# Mutating a nanobody against a Bacillota flavodoxin-like domain

The target was a flavodoxin-like domain-containing protein from a Bacillota bacterium, possibly just one domain of it.

Target sequence: MRVLIMHSSEGKTTDLAQALQRSFEKEGSRTDLVSASASGSTPVSSAPYDLVCLVSSFSGLFKPKVPVEIDSILKRCTRLEGKKGAAFVPAKMGSTKALKVLMGLMEKQGVIVDYFSTLGSEADTQTAAKRLARSAR

Starting nanobody (VHH): DVQLVESGGGLVQPGGSLRLSCAASESIFSKVDMAWYRQGPGEQRELVAVIFPDGDLFYADSVKGRFTISRDNAKNMVYLLMSNLRPEDTAVYYCNREGGEPWGQGTQVTVSS

Predicted starting complex, target first:
């Protein structure tokens, strides 16, 4: 399975995205990790990938917001319509509402969200990778 | 490792209603997200509705206002109440946690006049 992992630039979120990358590779997947801030205006294509993962930080408790860079990378990522996807945010207060925001943004781009979770530790990334890798073909 | 079994599907007319049930083999529903997915003929499996541990809900735009997800933690059950059904709601419906393997056999819902 080929997996694209796009993530926001916040340090803890970057660490979680790297852990998710390691967990997918342990399950036999090939992965590419793309920071939303590092790609600038360069288009990102989802076409080579079987799965697109978003790992996003958020701010706010009652009406959380994801960073503008996540909305931006989703809009400049091509071939997302019908692409299988997974949504992740760090585990903390407000995570449920933040997941809803992220899943909504992905749905607006036509992504079929097949997995969603909060990530509190590397163990959470291992669970996600195992469940997603078993469905790959 | 939890076994999930879907039931309650059937043949209904447009505008009709059905309640789908999802039974778990053990008591985990209060601790995890529970979701309904569906797969129509020739289509990819898509997320329909989520109930989070805190009771917050998510619905796909295609079903908002027509479908209601709920759960009964005492009975280890999750439900999907489908109202005002349309032919495009025809699909095999699956329940799952966050998603990913394993998937159950699902329950068939067919909406036809």
């Amino acid at each position: 399975m080929r997996v694209l992992i796009m993530h926001s630039s916040e340090g803890k979120t970057t660490d979680l995205a790297q852990a998710l990358q390691r967990s997918f590779e342990k399950e036999g997947s090939r992965t590419d990790l793309v920071s939303a801030s590092a790609s600038g205006s360069t288009p990102v294509s989802s076409a080579p990938y079987d799965l697109v993962c978003l790992v996003s930080s958020f701010s706010g408790l009652f009406k959380p917001k994801v960073p503008v860079e996540i909305d931006s990378i989703l809009k400049r990522c091509t071939r997302l319509e019908g692409k299988k996807g997974a949504a992740f945010v760090p585990a903390k207060m407000g995570s449920t509402k933040a997941l809803k925001v992220l899943m909504g943004l992905m749905e607006k781009q036509g992504v079929i969200v097949d997995y969603f979770s909060t990530l509190g530790s590397e163990a959470d990334t291992q669970t996600a990778a195992k469940r997603l890798a078993r469905s790959a073909r | 490792d939890v076994q999930l079994v879907e039931s309650g599907g059937g043949l209904v007319q447009p505008g009709g209603s059905l309640r789908l049930s999802c039974a778990a083999s053990e008591s985990i529903f209060s601790k995890v997200d529970m979701a309904w997915y569906r797969q129509g003929p020739g289509e990819q499996r898509e997320l329909v509705a989520v109930i989070f541990p805190d009771g917050d809900l998510f619905y796909a735009d295609s079903v908002k206002g027509r479908f209601t997800i709920s759960r009964d933690n005492a009975k280890n059950m999750v439900y999907l109440l489908m109202s005002n059904l349309r032919p495009e709601d025809t699909a095999v419906y699956y329940c799952n946690r966050e998603g990913g393997e394993p998937w159950g056999q699902g329950t068939q819902v067919t909406v036809s006049s």

The site spanned a target strand carrying Tyr115 and Phe116, the adjoining loop with Asp114, and two helical stretches, one presenting Thr96, Lys97, Lys100, Met103 and Glu107, the other Arg131, Leu132, Arg134 and Ser135. The nanobody's CDR2 lay along the first stretch, while CDR3 met the strand and the second.

Numbering runs sequentially along each chain and follows no antibody scheme. Nothing here was measured: all structures and effects on binding were computed. Each step mutated the best design so far, called the parent.

## Step 1: Asp33Thr, Gly100Phe, Glu101Gln

In this variant, the predicted interaction with the target was weakened. In the parent, Asp33 rested against target Phe116, Gly100 only grazed the surface, and Glu101 hydrogen-bonded through its backbone to target Arg131. The variant could not be placed reliably, so its contacts are unknown. Removing two acids at a site rich in basic residues may have hurt, as may the added ring.

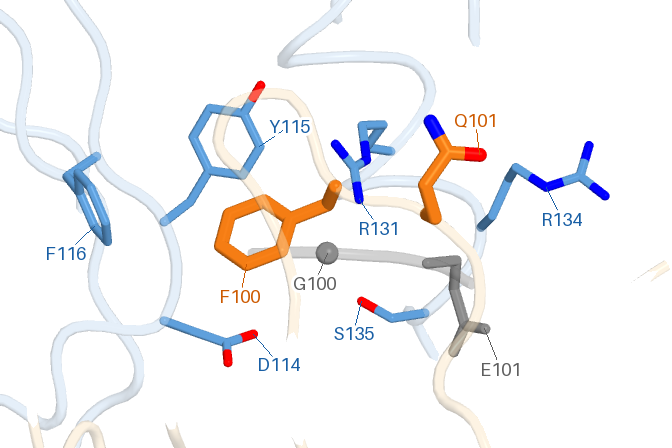
Gly100Phe and Glu101Gln overlaid on the parent's pose near target Tyr115, Arg131 and Arg134, with old side chains gray, new ones orange and target residues blue. Only one of the repeated predictions is pictured each time, with dashes for its possible hydrogen bonds; a bond that most other predictions lack is treated as absent in the text.

## Step 2: Leu57Ile, Arg97Lys, Glu101Leu

With these mutations, the modelled association seemed to deteriorate. The parent's Leu57 made a backbone hydrogen bond to target Lys100, Arg97 sat near the like-charged target Arg131, and Glu101 lay against target Arg134 and Ser135. No dependable complex emerged. Lysine would have kept any repulsion at binder position 97, while leucine at 101 removed a potentially useful negative charge.

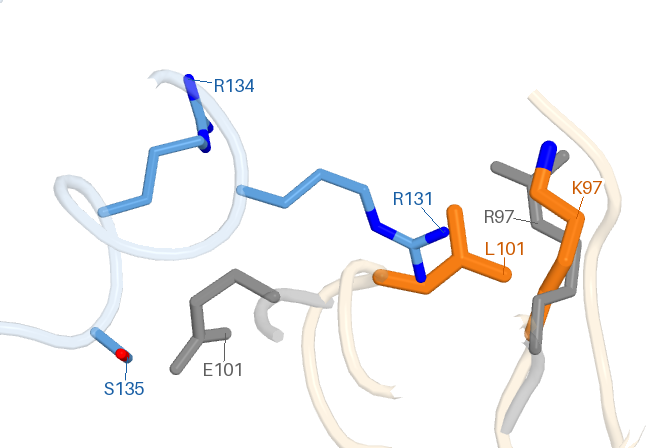
Glu101Leu and Arg97Lys overlaid on the parent's pose beside target Arg131, Arg134 and Ser135.

## Step 3: Val50Ser, Gly99Val

Set against the parent, this pair was predicted to underperform. Binder Val50 had touched target Phe116, and the Gly99 backbone had bonded to target Arg131. The variant's placement was uncertain, but a small polar serine is a poor substitute against an aromatic ring, and branched valine may have restricted the CDR3 backbone.

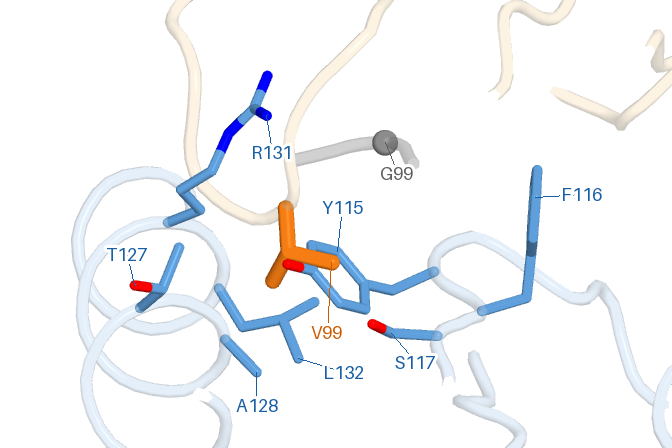
Gly99Val superimposed on the parent's pose among target Tyr115, Phe116, Arg131 and Leu132.

## Step 4: Glu98Asp, Gly100Ala

With these two mutations, predicted binding weakened. The parent's Glu98 lay against target Tyr115 and Phe116, paired backbone to backbone with Phe116, and formed a salt bridge with target Arg131. Aspartate keeps the charge but is one carbon shorter, so it may not have supported all of this. There was no trustworthy pose to check, and the alanine could also have contributed.

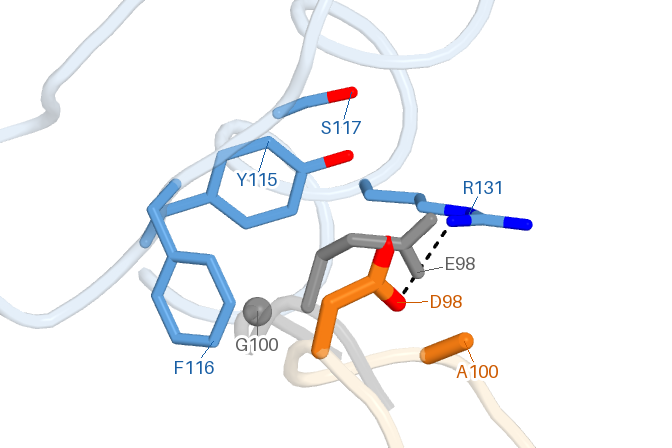
Glu98Asp and Gly100Ala with target Tyr115, Phe116, Ser117 and Arg131.

## Step 5: Leu57Thr, Gly100Tyr

In this variant, the computed interaction was weakened, and the nanobody found no well-defined position. Binder Leu57 had bonded to target Lys100 through its backbone, which threonine could in principle also do. Tyrosine may have been too bulky where Gly100 had skimmed target Asp114, Tyr115 and Arg131, though the two effects cannot be separated.

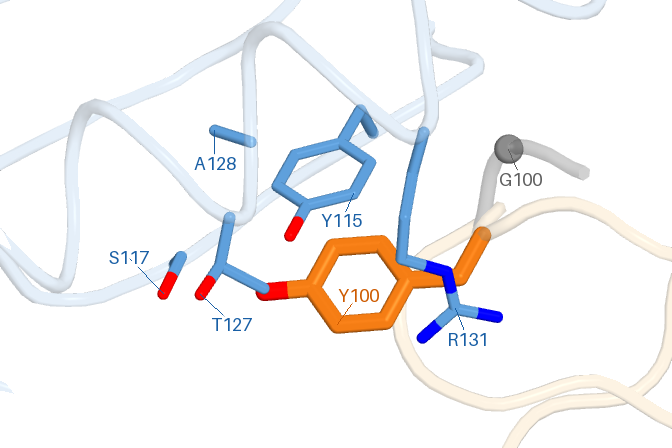
Gly100Tyr laid onto the parent's pose near target Tyr115, Thr127 and Arg131.

## Step 6: Leu57Asn, Gly100Ser

With this pair, the predicted association seemed to deteriorate. The same two binder positions now carried modest polar side chains, and the complex was again uncertain. Bulk alone therefore seems an incomplete explanation. Losing leucine's hydrophobicity or glycine's flexibility might have mattered, but the parent's contacts do not settle it.

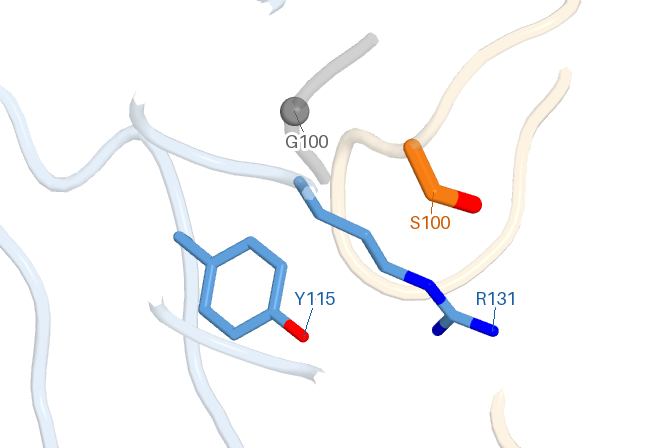
Gly100Ser beside target Tyr115 and Arg131.

## Step 7: Asp56Tyr, Phe58Gly, Glu98Tyr

Compared with the parent, this set fell short in the predictions. Binder Asp56 had formed salt bridges with target Lys97 and Lys100, Phe58 had covered target Lys100 and Met103, and Glu98 had paired with target Arg131. No new contacts could be assigned. Tyrosine cannot replace those salt bridges and glycine has no side chain, so each mutation was a plausible liability.

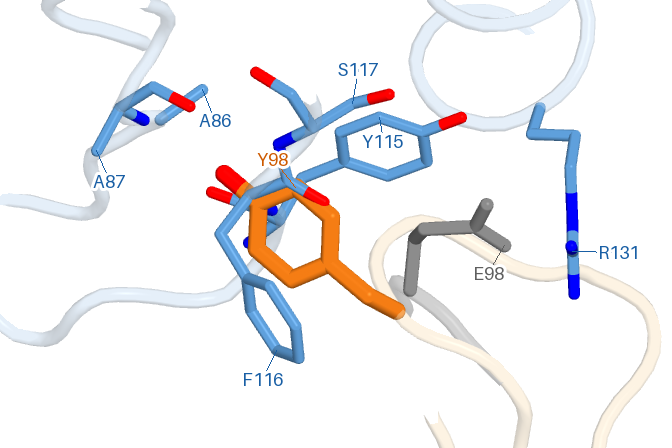
Glu98Tyr overlaid on the parent's pose near target Tyr115, Phe116 and Arg131.

## Step 8: Val32Tyr, Gly100Tyr

With the two tyrosines, computed binding weakened. Binder Val32 had made no lasting target contact and Gly100 only marginal ones, and the variant gave no reliable pose. Gly100Tyr had now appeared in two losing variants, which cast suspicion on it without isolating it.

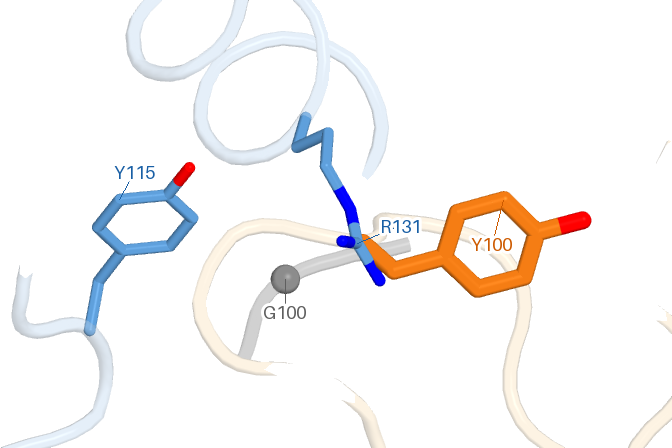
Gly100Tyr superimposed on the parent's pose next to target Tyr115 and Arg131.

## Step 9: Glu98Asp, Gly99Asp

In this variant, the modelled interaction was weakened. Extra negative charge might seem suited to target Arg131, which both parent residues had engaged, yet no convincing complex formed. Charge probably helps only where the geometry fits, and shortening binder residue 98 or stiffening residue 99 could have spoiled that fit.

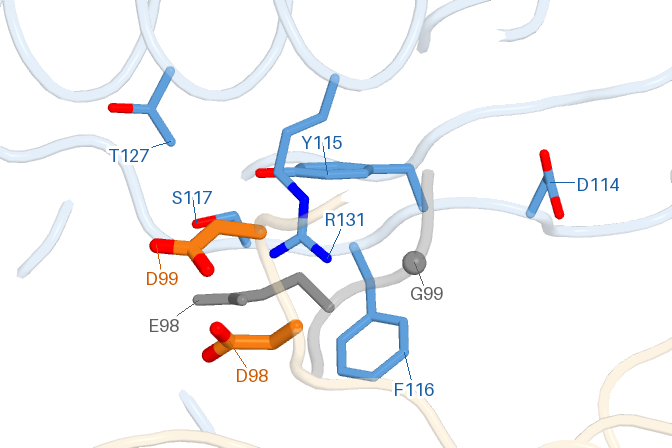
Glu98Asp and Gly99Asp laid onto the parent's pose near target Asp114, Tyr115, Phe116 and Arg131.

## Step 10: Phe58Glu, Gly100Asp

With these two acids, the predicted association seemed to deteriorate, and the starting design remained the parent. Glutamate replaced a binder ring that had rested on target Lys100 and Met103, putting a charge by a hydrophobic patch and not far from target Glu107. With the binding geometry unresolved, the part played by Gly100Asp was unclear.

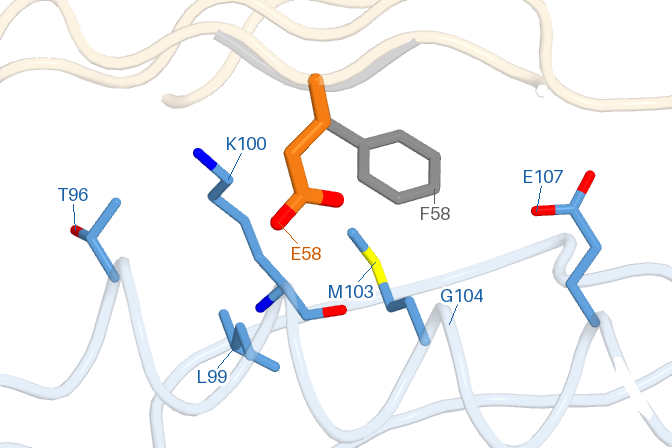
Phe58Glu overlaid on the parent's pose near target Lys100, Met103 and Glu107.

## Step 11: Glu98Asn, Gly99Leu, Gly100Asp

Set against the parent, this trio was predicted to outperform it by a wide margin, and all three mutations were carried forward. Binder Asn98 stayed against target Tyr115 and Phe116 and hydrogen-bonded to the Phe116 backbone, while its own backbone bonded to target Arg131. The salt bridge to that arginine passed from binder position 98 to the new Asp100. Between them, the binder's Leu99 added side-chain contact with target Asp114, Tyr115 and Leu132.

The surroundings shifted too. Binder Arg45 gained a hydrogen bond to target Ser135, Arg97 a backbone bond to target Arg131, and Glu101 a salt bridge with target Arg134. Binder Ala35 left target Phe116, and Arg131 lost its bond to binder Asn96 and its backbone pairing with Glu101.

The loop seems to have gained a hydrophobic anchor while keeping its charge pairing. No single mutation can take the credit, and Gly100Asp had also been part of the losing pair in step 10.

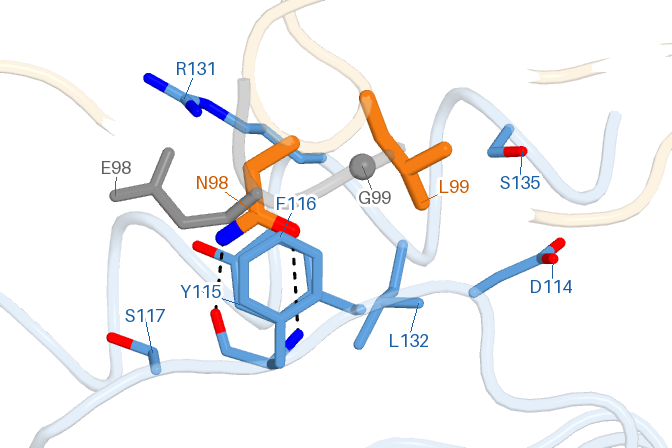
Glu98Asn and Gly99Leu among target Asp114, Tyr115, Phe116, Arg131 and Leu132.

## Step 12: Asp54Leu, Glu101Asp

With this pair, predicted binding held about steady, and the parent was kept. Binder Asp101 preserved the salt bridge to target Arg134 without glutamate's additional packing. Position 54 went from brushing target Thr96 to no consistent contact. Neither of the lost contacts appeared to matter much.

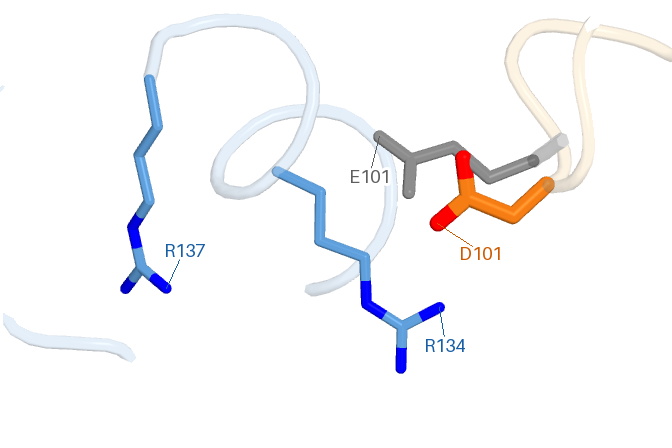
Glu101Asp with target Arg134 and Arg137.

## Step 13: Val50Ile, Phe58Trp

In this variant, the predicted interaction was strengthened, and it became the parent. Binder Ile50 kept valine's contact with target Phe116. Trp58 reached both target Lys100 and Met103, whereas Phe58 by this stage had touched only Met103. Both mutations enlarged a hydrophobic side chain, which probably filled the interface better, though their shares are unknown. A broad indole ring can lie against both methionine and the carbon chain of lysine.

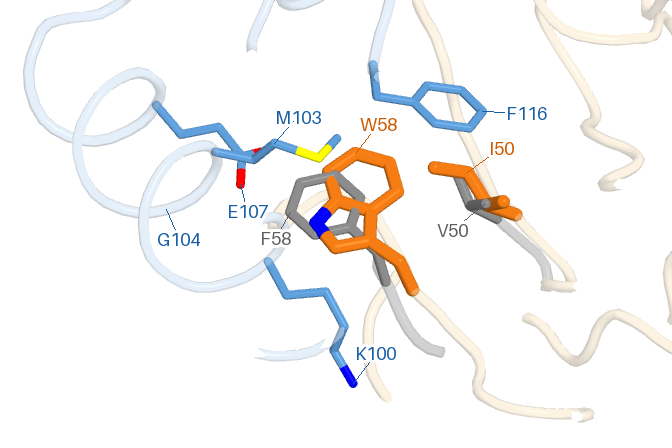
Phe58Trp and Val50Ile with target Lys100, Met103 and Phe116.

## Step 14: Val32Tyr, Pro53Ala

With these mutations, the modelled association seemed to improve, and both were kept. Neither position had a stable target contact before or after. Elsewhere, binder Leu47 gained contact with target Val113, and Asp54 gained a hydrogen bond to target Thr96. The effect was presumably indirect, perhaps through CDR2 relaxing without its proline. Val32Tyr had lost in step 8 with another partner and parent, so its own value stayed open.

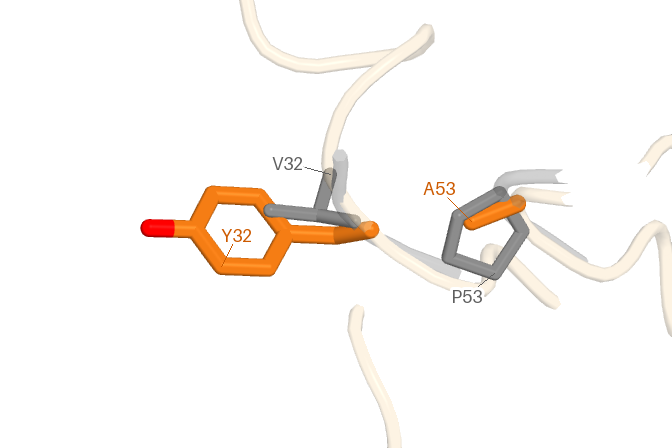
Val32Tyr and Pro53Ala, with no target residue near enough to be drawn.

## Step 15: Asp54Glu, Asn98Asp, Leu99Phe

Against the parent, this set was predicted to do far worse, and it yielded no credible pose. Lengthening binder Asp54 may have broken its bond to target Thr96. Asparagine's side chain can donate a hydrogen bond and aspartate's cannot, which may have mattered at the target Phe116 backbone. Phenylalanine may also have fitted poorly where leucine had nestled against target Asp114, Tyr115 and Leu132.

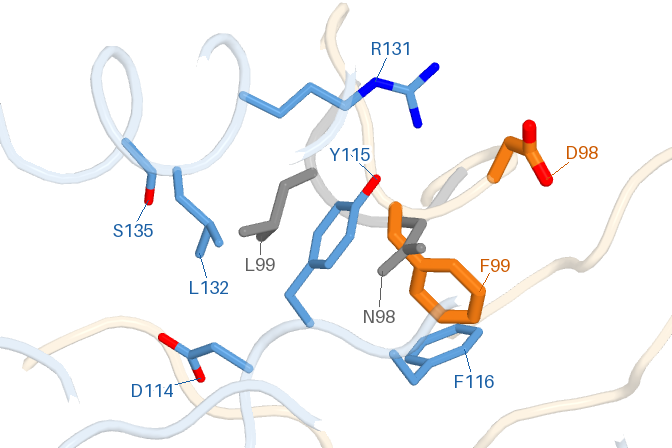
Leu99Phe and Asn98Asp overlaid on the parent's pose near target Tyr115, Phe116, Arg131 and Leu132.

## Step 16: Asp33Glu, Tyr59His

With these two mutations, computed binding was roughly unchanged, and neither was adopted. Binder Glu33 met target Phe116 as aspartate had, while His59 gave up a faint contact with target Glu107. The hydrogen bond from binder Asp54 to target Thr96 also disappeared, suggesting that it was not essential.

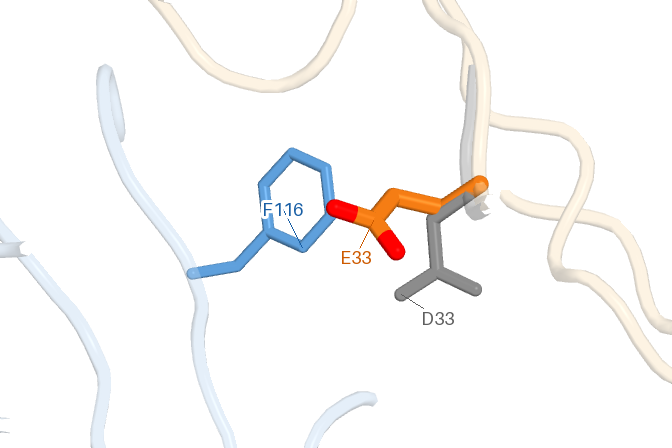
Asp33Glu beside target Phe116.

## Step 17: Ile50Leu, Asp56Ile

In this variant, the predicted interaction was weakened. Binder Leu50 touched target Met103 and Phe116, as Ile50 did in this parent. Ile56 lay against target Thr96 and Lys97 but could not make aspartate's salt bridges to Lys97 and Lys100, and binder Phe52 also lost contact with that Lys100. The missing charge is the likelier cause, although it was not tested alone.

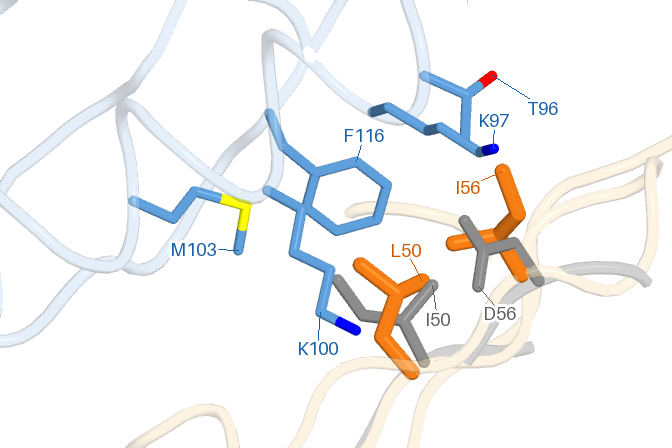
Asp56Ile and Ile50Leu with target Thr96, Lys97, Lys100, Met103 and Phe116.

## Step 18: Leu57Phe, Asn98Val

With this pair, the modelled association seemed to deteriorate sharply, leaving no reliable complex. Valine cannot make the side-chain hydrogen bond that binder Asn98 had offered the target Phe116 backbone. A ring at binder position 57 might also have disturbed the backbone bond to target Lys100.

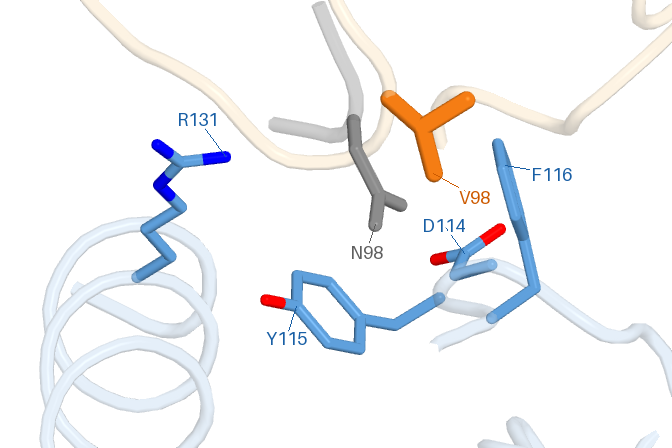
Asn98Val laid onto the parent's pose near target Asp114, Tyr115, Phe116 and Arg131.

## The final design and what this target wants

The best design came from step 14 and was predicted to bind far better than the start, with a confidently modelled interface. It carried Val32Tyr, Val50Ile, Pro53Ala, Phe58Trp, Glu98Asn, Gly99Leu and Gly100Asp.

Final sequence: DVQLVESGGGLVQPGGSLRLSCAASESIFSKYDMAWYRQGPGEQRELVAIIFADGDLWYADSVKGRFTISRDNAKNMVYLLMSNLRPEDTAVYYCNRNLDEPWGQGTQVTVSS

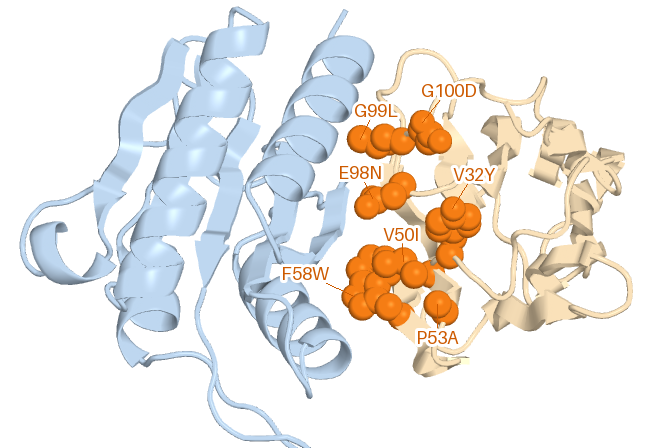
The whole final complex, with the target pale blue, the binder pale orange and side chains that differ from the start as orange spheres.

In CDR3, the predictions favored a combination: an amide at binder position 98 for the target Phe116 backbone, a leucine at 99 against target Tyr115 and Leu132, and an acid at 100 for target Arg131. Elsewhere they favored hydrophobic cover for target Phe116 from binder Leu47, Ile50 and Phe52, a large aromatic at 58 over target Lys100 and Met103, and an acid at 56 for target Lys97 and Lys100. Swapping one acid for the other was tolerated at binder positions 33 and 101.

The predictions disfavored variants that removed the binder's charge at 56 or its ring at 58, made 50 polar, replaced Leu57, put aromatics at 98 to 100, or placed aspartate or valine at 98. Every step combined mutations, so these preferences are inferred from groups of changes.